Refining an antibody Fv against a Vibrio winged helix-turn-helix protein

The target, a winged helix-turn-helix domain-containing protein from Vibrio: MLEKNISFIVDEWQFMPNEGQIQFADSCITIDNRLTKLLEFLCLNPGLTHTRDELIEEVWSGSVLTDQVVTQAVFELRKVLKTHSKRTSSYIVTVPKRGYRFDGEVRVEKVELQKPDFLKPALQNPASQKPGQLDVNERQSPPES

The starting Fv: VH: DVQLQESGPSLVKPSQTLSLTCSVTGDDILFFGLSWIRKFPGNRLEYMGYVRFLGRTKYNPSLKSRISITRDTSKNQYYLDLNSVTTEDTATYYCANYNGKYWGQGTLVTVSA VL: DIVLTQSPATLSVTPGNSVSLSCRASQSLSDALHWYQQKSHESPRLLIKFVTTLASGIPSRFSGSGSGTDFTLSINSVETEDFGMYFCQQVLRPPFTFGGGTKLEIK

Here is the predicted structure of the unmutated complex.
């Protein structure tokens, strides 16, 4: 189970899964919970090739999803990353006949990793969040165990 | 910065269990996991297995009945247990992070009667 | 398991010359192959990830090419610090097996 204050640093951008937000150099993009869970899983497992069945099971708890749902989520996430990041090649690589791989080099925000019980429920400085970063399909979290 | 270091016995008798510890310092340990690799005399490397996010493991099938890789997140330590060793398990044992960027210094384990 | 066959087993070279090391996979890897160097008394050092991408801090005289089942590590103008063992590793699916290695030695 991840700590709620984990963030991931990839190149110039930072992904904050607790907020469902990606801070790019020139924009901050809010993504819905479906895409948040996918990107979080990919960032936690960089360089590993995941089959579509593995993604369904690991990201969305094995709900009755098809390969088409996985393909659509990957497409939407690729679009966000391609549109807003500086990198010219794709972060999410299709490995033919096998699945998907995240090719970004990932670092984590160190405080959340070393002291899981150290985290406070509220962020230290909520005023630093910018209010105008919503343009994605934000939805209620549908999944349950 | 990230640092990995293997520790454990340098000599183990046949049929015993080889138990090694990898101690890790660095921010990424809890989320990215760790692999065990060994190098036999004659410079052959064998990927033994990994433990990743939330404790998920994968083992080399050649070792599956004998190997266990575990972790203790409160101690920032990873463990290798290899049961029923023989002289063919004599090797230098390494821990390495998930993408191979960081390796421990390695520890030579000799299995001898 | 995916078997990686490296050739030659030993390659003798005079410093300043260029060399190529081969790694052949028993199954297609797409681009899921890494290269490592291991010098005497040292741990393996990641050189190249995913066939062509130099790892951080690796000199540009190292390069990689290939795809599918045939991969090459090239060292342009070998330096004395480059002698040692070289290993390929497939990273397509576990177990992430290594090749048998190529020893690069001074001629």
């Amino acid at each position: 189970m991840l700590e709620k204050n984990i963030s991931f640093i990839v190149d110039e951008w930072q992904f904050m899964p607790n907020e469902g937000q990606i801070q790019f150099a020139d924009s901050c993009i809010t993504i819905d919970n479906r895409l948040t869970k996918l990107l979080e899983f990919l960032c936690l497992n960089p360089g590993l090739t995941h089959t579509r069945d593995e993604l369904i099971e690991e990201v969305w708890s094995g709900s009755v999803l098809t390969d088409q749902v996985v393909t659509q989520a990957v497409f939407e996430l690729r679009k966000v990353l391609k549109t807003h990041s500086k990198r010219t090649s794709s972060y999410i690589v299709t490995v033919p006949k096998r699945g998907y791989r995240f090719d970004g080099e990932v670092r984590v925000e160190k405080v959340e990793l070393q002291k899981p019980d150290f985290l406070k429920p509220a962020l230290q400085n909520p005023a630093s969040q910018k209010p105008g970063q919503l343009d994605v399909n934000e939805r209620q979290s549908p999944p349950e165990s | 910065d990230v640092q990995l270091q293997e520790s454990g016995p340098s000599l183990v008798k046949p049929s015993q269990t080889l138990s090694l510890t990898c101690s890790v310092t660095g921010d990424d340990i809890l989320f990215f996991g760790l692999s065990w690799i060994r190098k036999f005399p004659g410079n052959r490397l064998e990927y033994m297995g990994y433990v990743r996010f939330l404790g998920r493991t994968k083992y080399n099938p050649s070792l599956k009945s004998r190997i266990s890789i575990t972790r203790d997140t409160s101690k920032n330590q990873y463990y290798l247990d290899l049961n029923s060793v023989t002289t063919e398990d004599t090797a230098t044992y390494y821990c390495a992070n998930y993408n191979g960027k960081y390796w421990g210094q390695g520890t030579l384990v000799t299995v001898s009667a | 398991d995916i078997v990686l066959t490296q050739s030659p087993a030993t390659l003798s070279v005079t410093p300043g010359n260029s060399v190529s090391l081969s790694c052949r996979a028993s199954q297609s890897l797409s681009d899921a192959l890494h290269w490592y160097q291991q010098k005497s008394h040292e741990s393996p050092r990641l050189l190249i990830k995913f066939v062509t991408t130099l790892a951080s801090g690796i000199p540009s005289r190292f390069s990689g090419s290939g795809s599918g089942t045939d991969f090459t590590l090239s060292i342009n103008s070998v330096e004395t610090e480059d002698f040692g063992m070289y290993f390929c590793q497939q990273v397509l699916r576990p177990p992430f097996t290594f090749g048998g290695g190529t020893k690069l030695e001074i001629k």

Residues are numbered sequentially along each chain. Binder residues carry the prefix VH or VL, and all others are the target's. Every structure and outcome here comes from computational prediction rather than measurement.

The site centers on a mostly nonpolar stretch, L44 to L48, where a helix runs into a loop. At the start, VH F32 rests against L44, P46, V106 and V108, VH Y98 meets P46, and VH R52 and VL F96 lie against L48. Salt bridges join VH R56 to E58, VL D31 to R101, and both VH K101 and VL K49 to E105. This Fv is the initial working design, and each variant is made from and compared with the working design of the moment.

The first replacement is VL F50S, in CDR-L2. Of the two designs, the working design is predicted to be by far the better binder. The phenylalanine lies against R101, whereas the serine variant has no reliably modelled pose. Serine may be too small to cover the arginine's side chain.

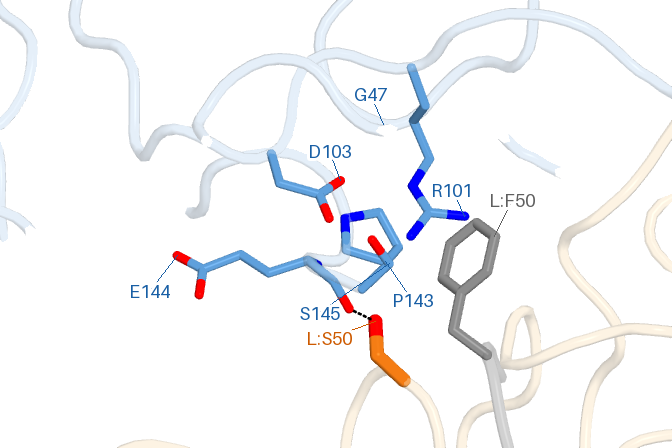
VL F50S near target G47, R101 and D103, with the old side chain gray, the new one orange and target residues blue. Only one of the repeated predictions is pictured each time, with dashes for its possible hydrogen bonds; the description keeps to bonds found in a majority of the models.

For the binder carrying VH L54F and VH Y98N, predicted association is about on par with the working design. In CDR-H2, VH F54 trades M1 for L2 and L44. In CDR-H3, VH N98 gives up P46 and only grazes L48. The pose shifts and adds contacts, including a salt bridge from VH R52 to E58, so gains may offset losses. Neither replacement is kept.

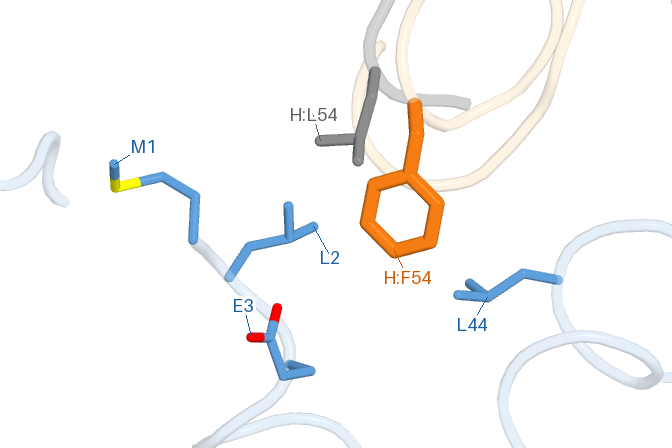
VH L54F with target M1, L2 and L44.

Should the binder carry VL F50H, its affinity is expected to hold roughly steady. In a different pose, histidine still lies against R101 and also hydrogen bonds to it. Set beside the serine result, this suggests that a flat ring matters more here than hydrophobicity alone. The working design keeps phenylalanine.

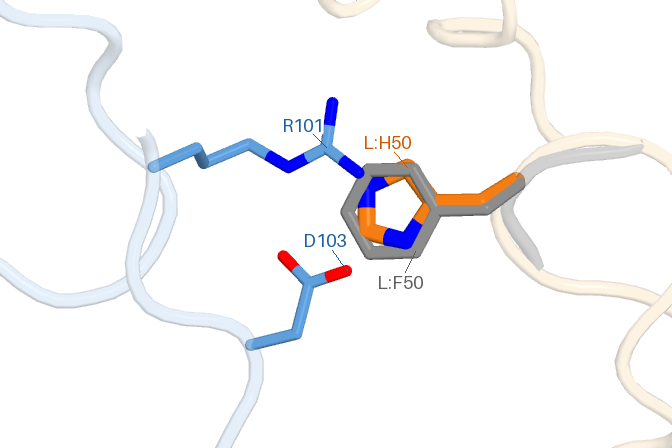
VL F50H with target R101 and D103, the old binder laid onto the new pose.

Between the working design and a variant with VH R56H and VL F50D, the modelled advantage goes to the working design by a wide margin. The old residues contact E58 and R101, and the variant yields no dependable pose. Mostly neutral histidine is probably a poor partner for E58, while aspartate complements the charge of R101 but lacks a ring. Their effects cannot be separated.

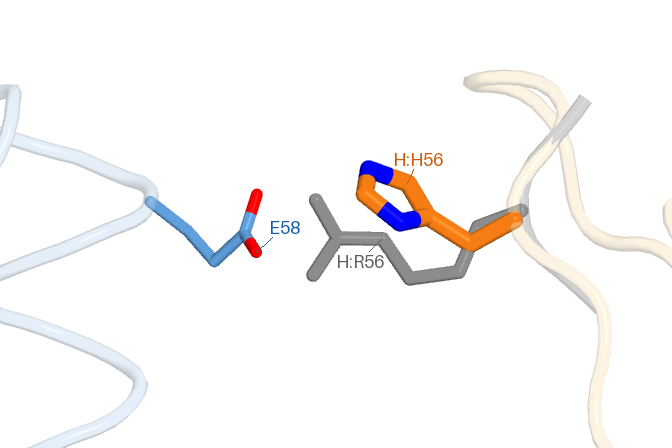
VH R56H with target E58, the variant laid onto the earlier design's pose.

With VH I29Y, in CDR-H1, computed association is favored over the working design. Isoleucine has no consistent target contact, while tyrosine, in a different pose, reaches L2 and K110. Its larger ring plausibly adds surface against the leucine and the lysine's hydrocarbon stem. This variant becomes the working design.

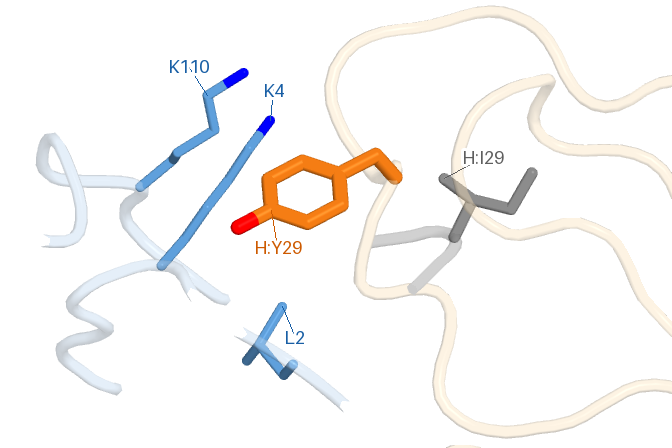
VH I29Y with target L2, K4 and K110.

Should the binder also carry VH F53L and VH N99Q, its predicted affinity rises. Where phenylalanine presses on L2 and L44, VH L53 only brushes them. VH Q99 just reaches P46, where asparagine has no steady contact. The pose shifts, but these faint contacts do not explain the gain, and neither replacement can be credited alone. Both are carried forward.

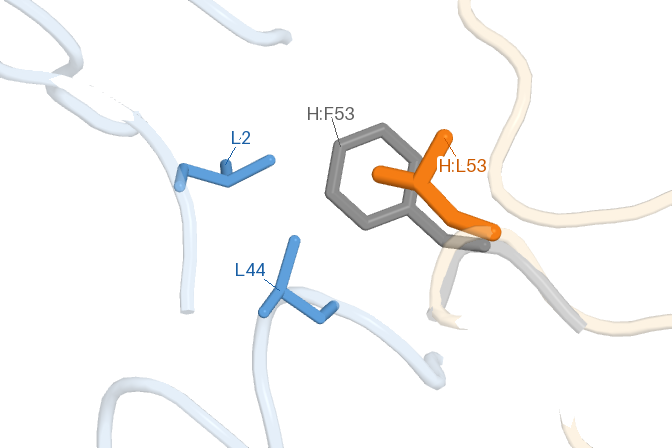
VH F53L with target L2 and L44, the old binder laid onto the new pose.

Of the working design and the VH F32W variant, the better predicted binder is the working design. Tryptophan keeps P46 and V106 and hydrogen bonds to the V106 backbone, but loses L44 and V108 as the pose shifts. The bulkier ring seems to fit this hydrophobic patch less well, and a regained salt bridge between VH K101 and E105 does not make up the difference.

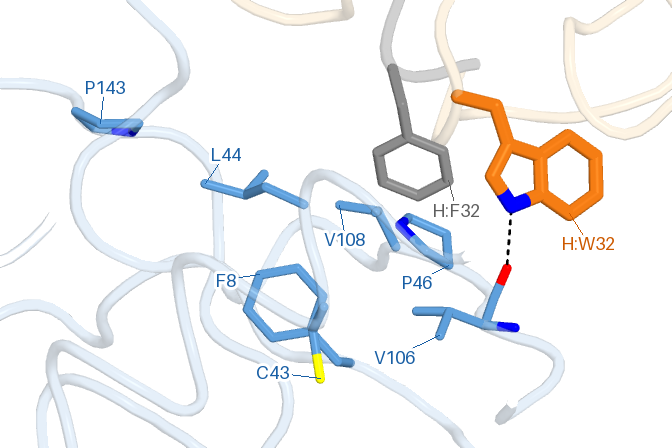
VH F32W among target L44, P46, V106 and V108.

For the binder carrying VH Y98F, modelled association is strongly disfavored. In the working design, tyrosine now lies against N45 and L48 and hydrogen bonds to the P46 backbone. Phenylalanine, lacking the hydroxyl, keeps only L48, and VH R52 slips off that leucine. The hydrogen bond probably helps hold this pose, although asparagine is tolerated in the earlier design alongside VH L54F.

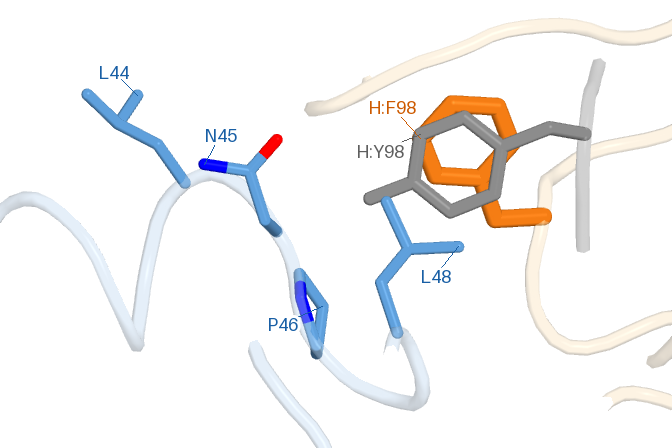
VH Y98F with target N45, P46 and L48.

If the binder takes VL S30L, in CDR-L1, its affinity is expected to fall sharply. Serine skims V95 and P96, while leucine settles against V95. However, the pose shifts, VH R52 loses its salt bridge to E58, and VL R93 comes near the like charge of R98. A local hydrophobic gain appears to cost more elsewhere.

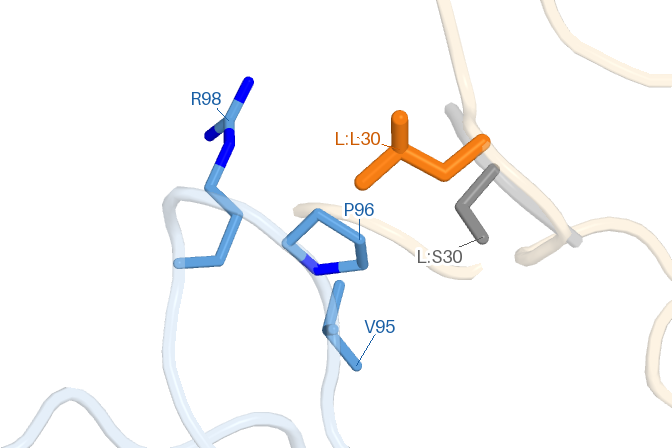
VL S30L with target V95, P96 and R98.

Between the working design and the VH L30T variant, the variant is predicted to bind better. This CDR-H1 position moves from V108 to R107 as the pose shifts. Smaller and partly polar, threonine may sit more comfortably than leucine beside a strand bearing charged side chains. The replacement joins the working design.

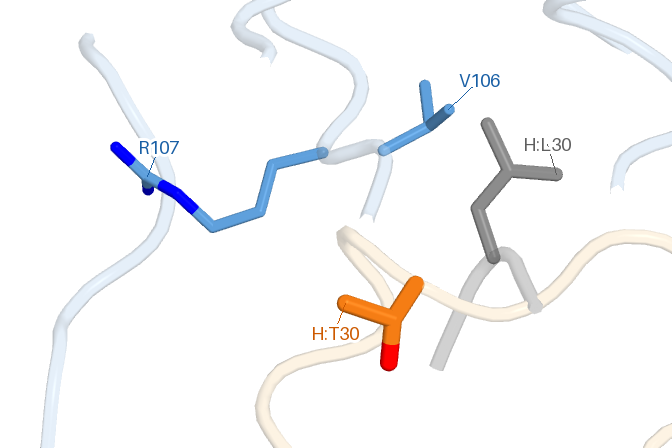
VH L30T with target V106 and R107, the old binder laid onto the new pose.

With VL F96R, in CDR-L3, computed association is heavily disfavored relative to the working design. Phenylalanine covers L48, and the arginine variant cannot be placed on the target with confidence. Pressing a charge against that nonpolar side chain is likely to be costly.

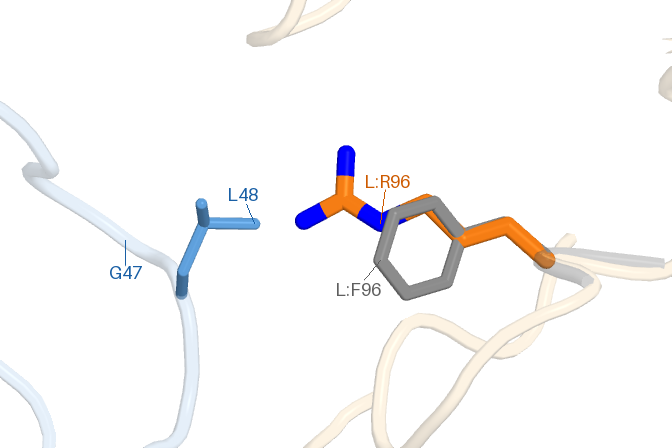
VL F96R with target G47 and L48, the variant laid onto the earlier design's pose.

Should the binder carry VL F96V, its predicted affinity drops steeply. Valine makes no lasting target contact, and in the shifted pose VH R52 loses both L48 and its salt bridge to E58. Together with the arginine result, this suggests that the position needs reach as well as nonpolar character.

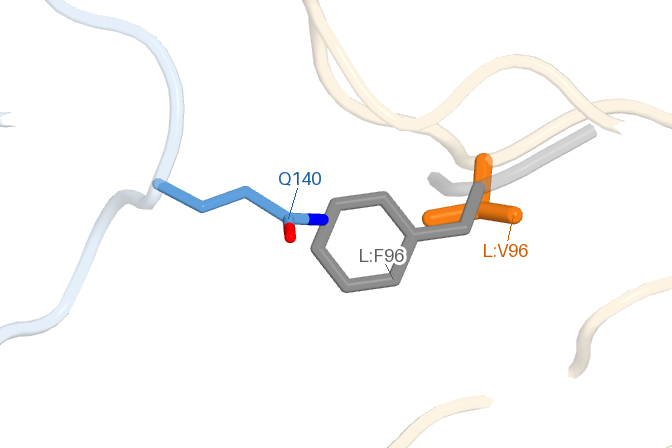
VL F96V with target Q140, the old binder laid onto the new pose.

Of the working design and a variant with VH Y29F and VH F32V, the working design is modelled as much the better binder. By now VH Y29 lies against V108, and their backbones share a hydrogen bond. In the variant's different pose, VH F29 instead meets I9, R107 and E109. VH V32 retains P46 and V106 but loses L44 and V108, as tryptophan does. Valine may underfill the patch, though either replacement could be responsible.

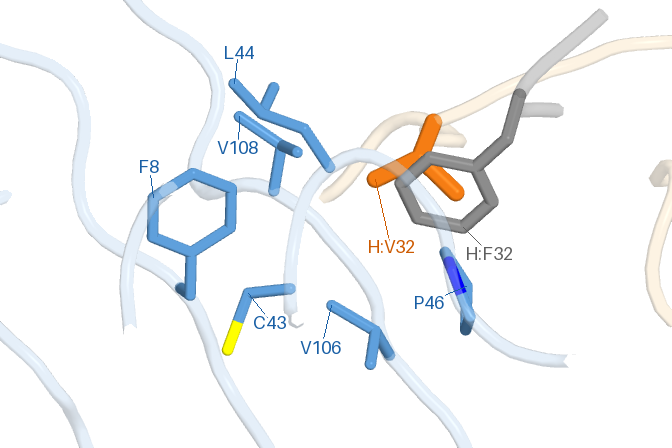
VH F32V among target L44, P46, V106 and V108.

For the binder carrying VH D27G and VH Y98K, predicted association is far less favorable than for the working design. No trustworthy pose emerges. VH D27 has no stable target contact, so losing the tyrosine's hold on P46 and L48 is the more obvious suspect, but glycine could also loosen CDR-H1.

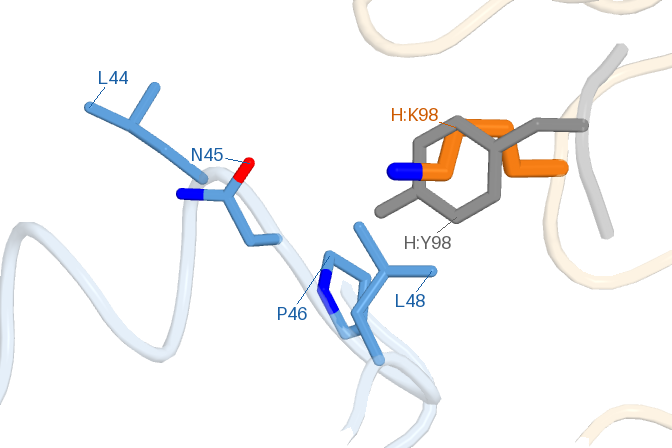
VH Y98K with target N45, P46 and L48.

If the binder takes VL L92Q, in CDR-L3, its affinity is expected to fall a long way. Leucine and the more polar glutamine both lie against R98. The pose shifts, but the contacts do not account for so large a loss.

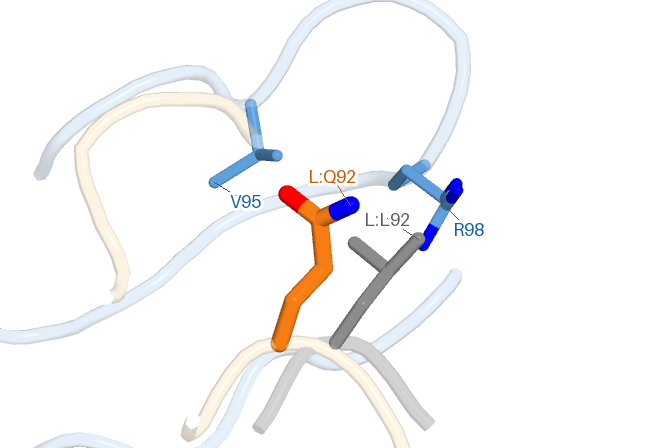
VL L92Q with target V95 and R98.

The best design overall carries VH I29Y, VH L30T, VH F53L and VH N99Q. It is predicted to bind far better than the starting Fv, and its interface is modelled with confidence.

Its sequence: VH: DVQLQESGPSLVKPSQTLSLTCSVTGDDYTFFGLSWIRKFPGNRLEYMGYVRLLGRTKYNPSLKSRISITRDTSKNQYYLDLNSVTTEDTATYYCANYQGKYWGQGTLVTVSA VL: DIVLTQSPATLSVTPGNSVSLSCRASQSLSDALHWYQQKSHESPRLLIKFVTTLASGIPSRFSGSGSGTDFTLSINSVETEDFGMYFCQQVLRPPFTFGGGTKLEIK

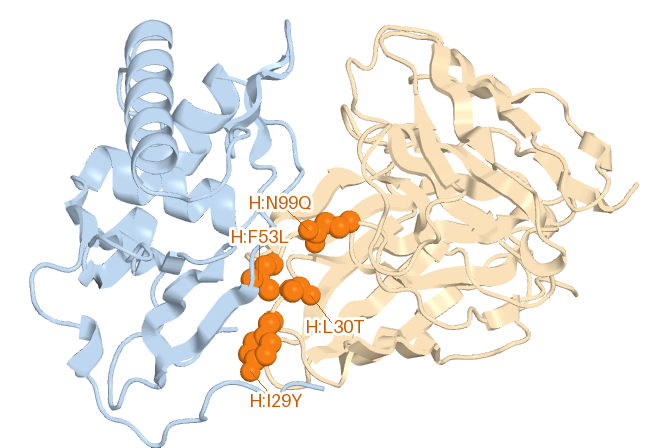
The final complex, with the target pale blue, the binder pale orange and side chains that differ from the start as orange spheres.

Against this target, the predictions favor aromatic side chains fitted around the L44 to L48 stretch: phenylalanine at VH 32 reaching across to V106 and V108, tyrosine at VH 98 bonding to the P46 backbone, and phenylalanine at VL 96 on L48. They also favor a ring at VL 50 against R101, either phenylalanine or histidine, and leucine at VL 92 against R98. Along the R107 and V108 strand, they prefer tyrosine at VH 29 and threonine at VH 30, while VH L53 and VH Q99 are supported only as a pair.

The favored pose also pairs VH R52 and VH R56 with E58, VL D31 with R101, and VL K49 with E105. The predictions argue against resizing VH F32, putting small or charged residues at VL 50 or VL 96, removing the hydroxyl of VH Y98, or adding hydrophobic bulk at VL 30, where a new contact comes with losses elsewhere on the interface.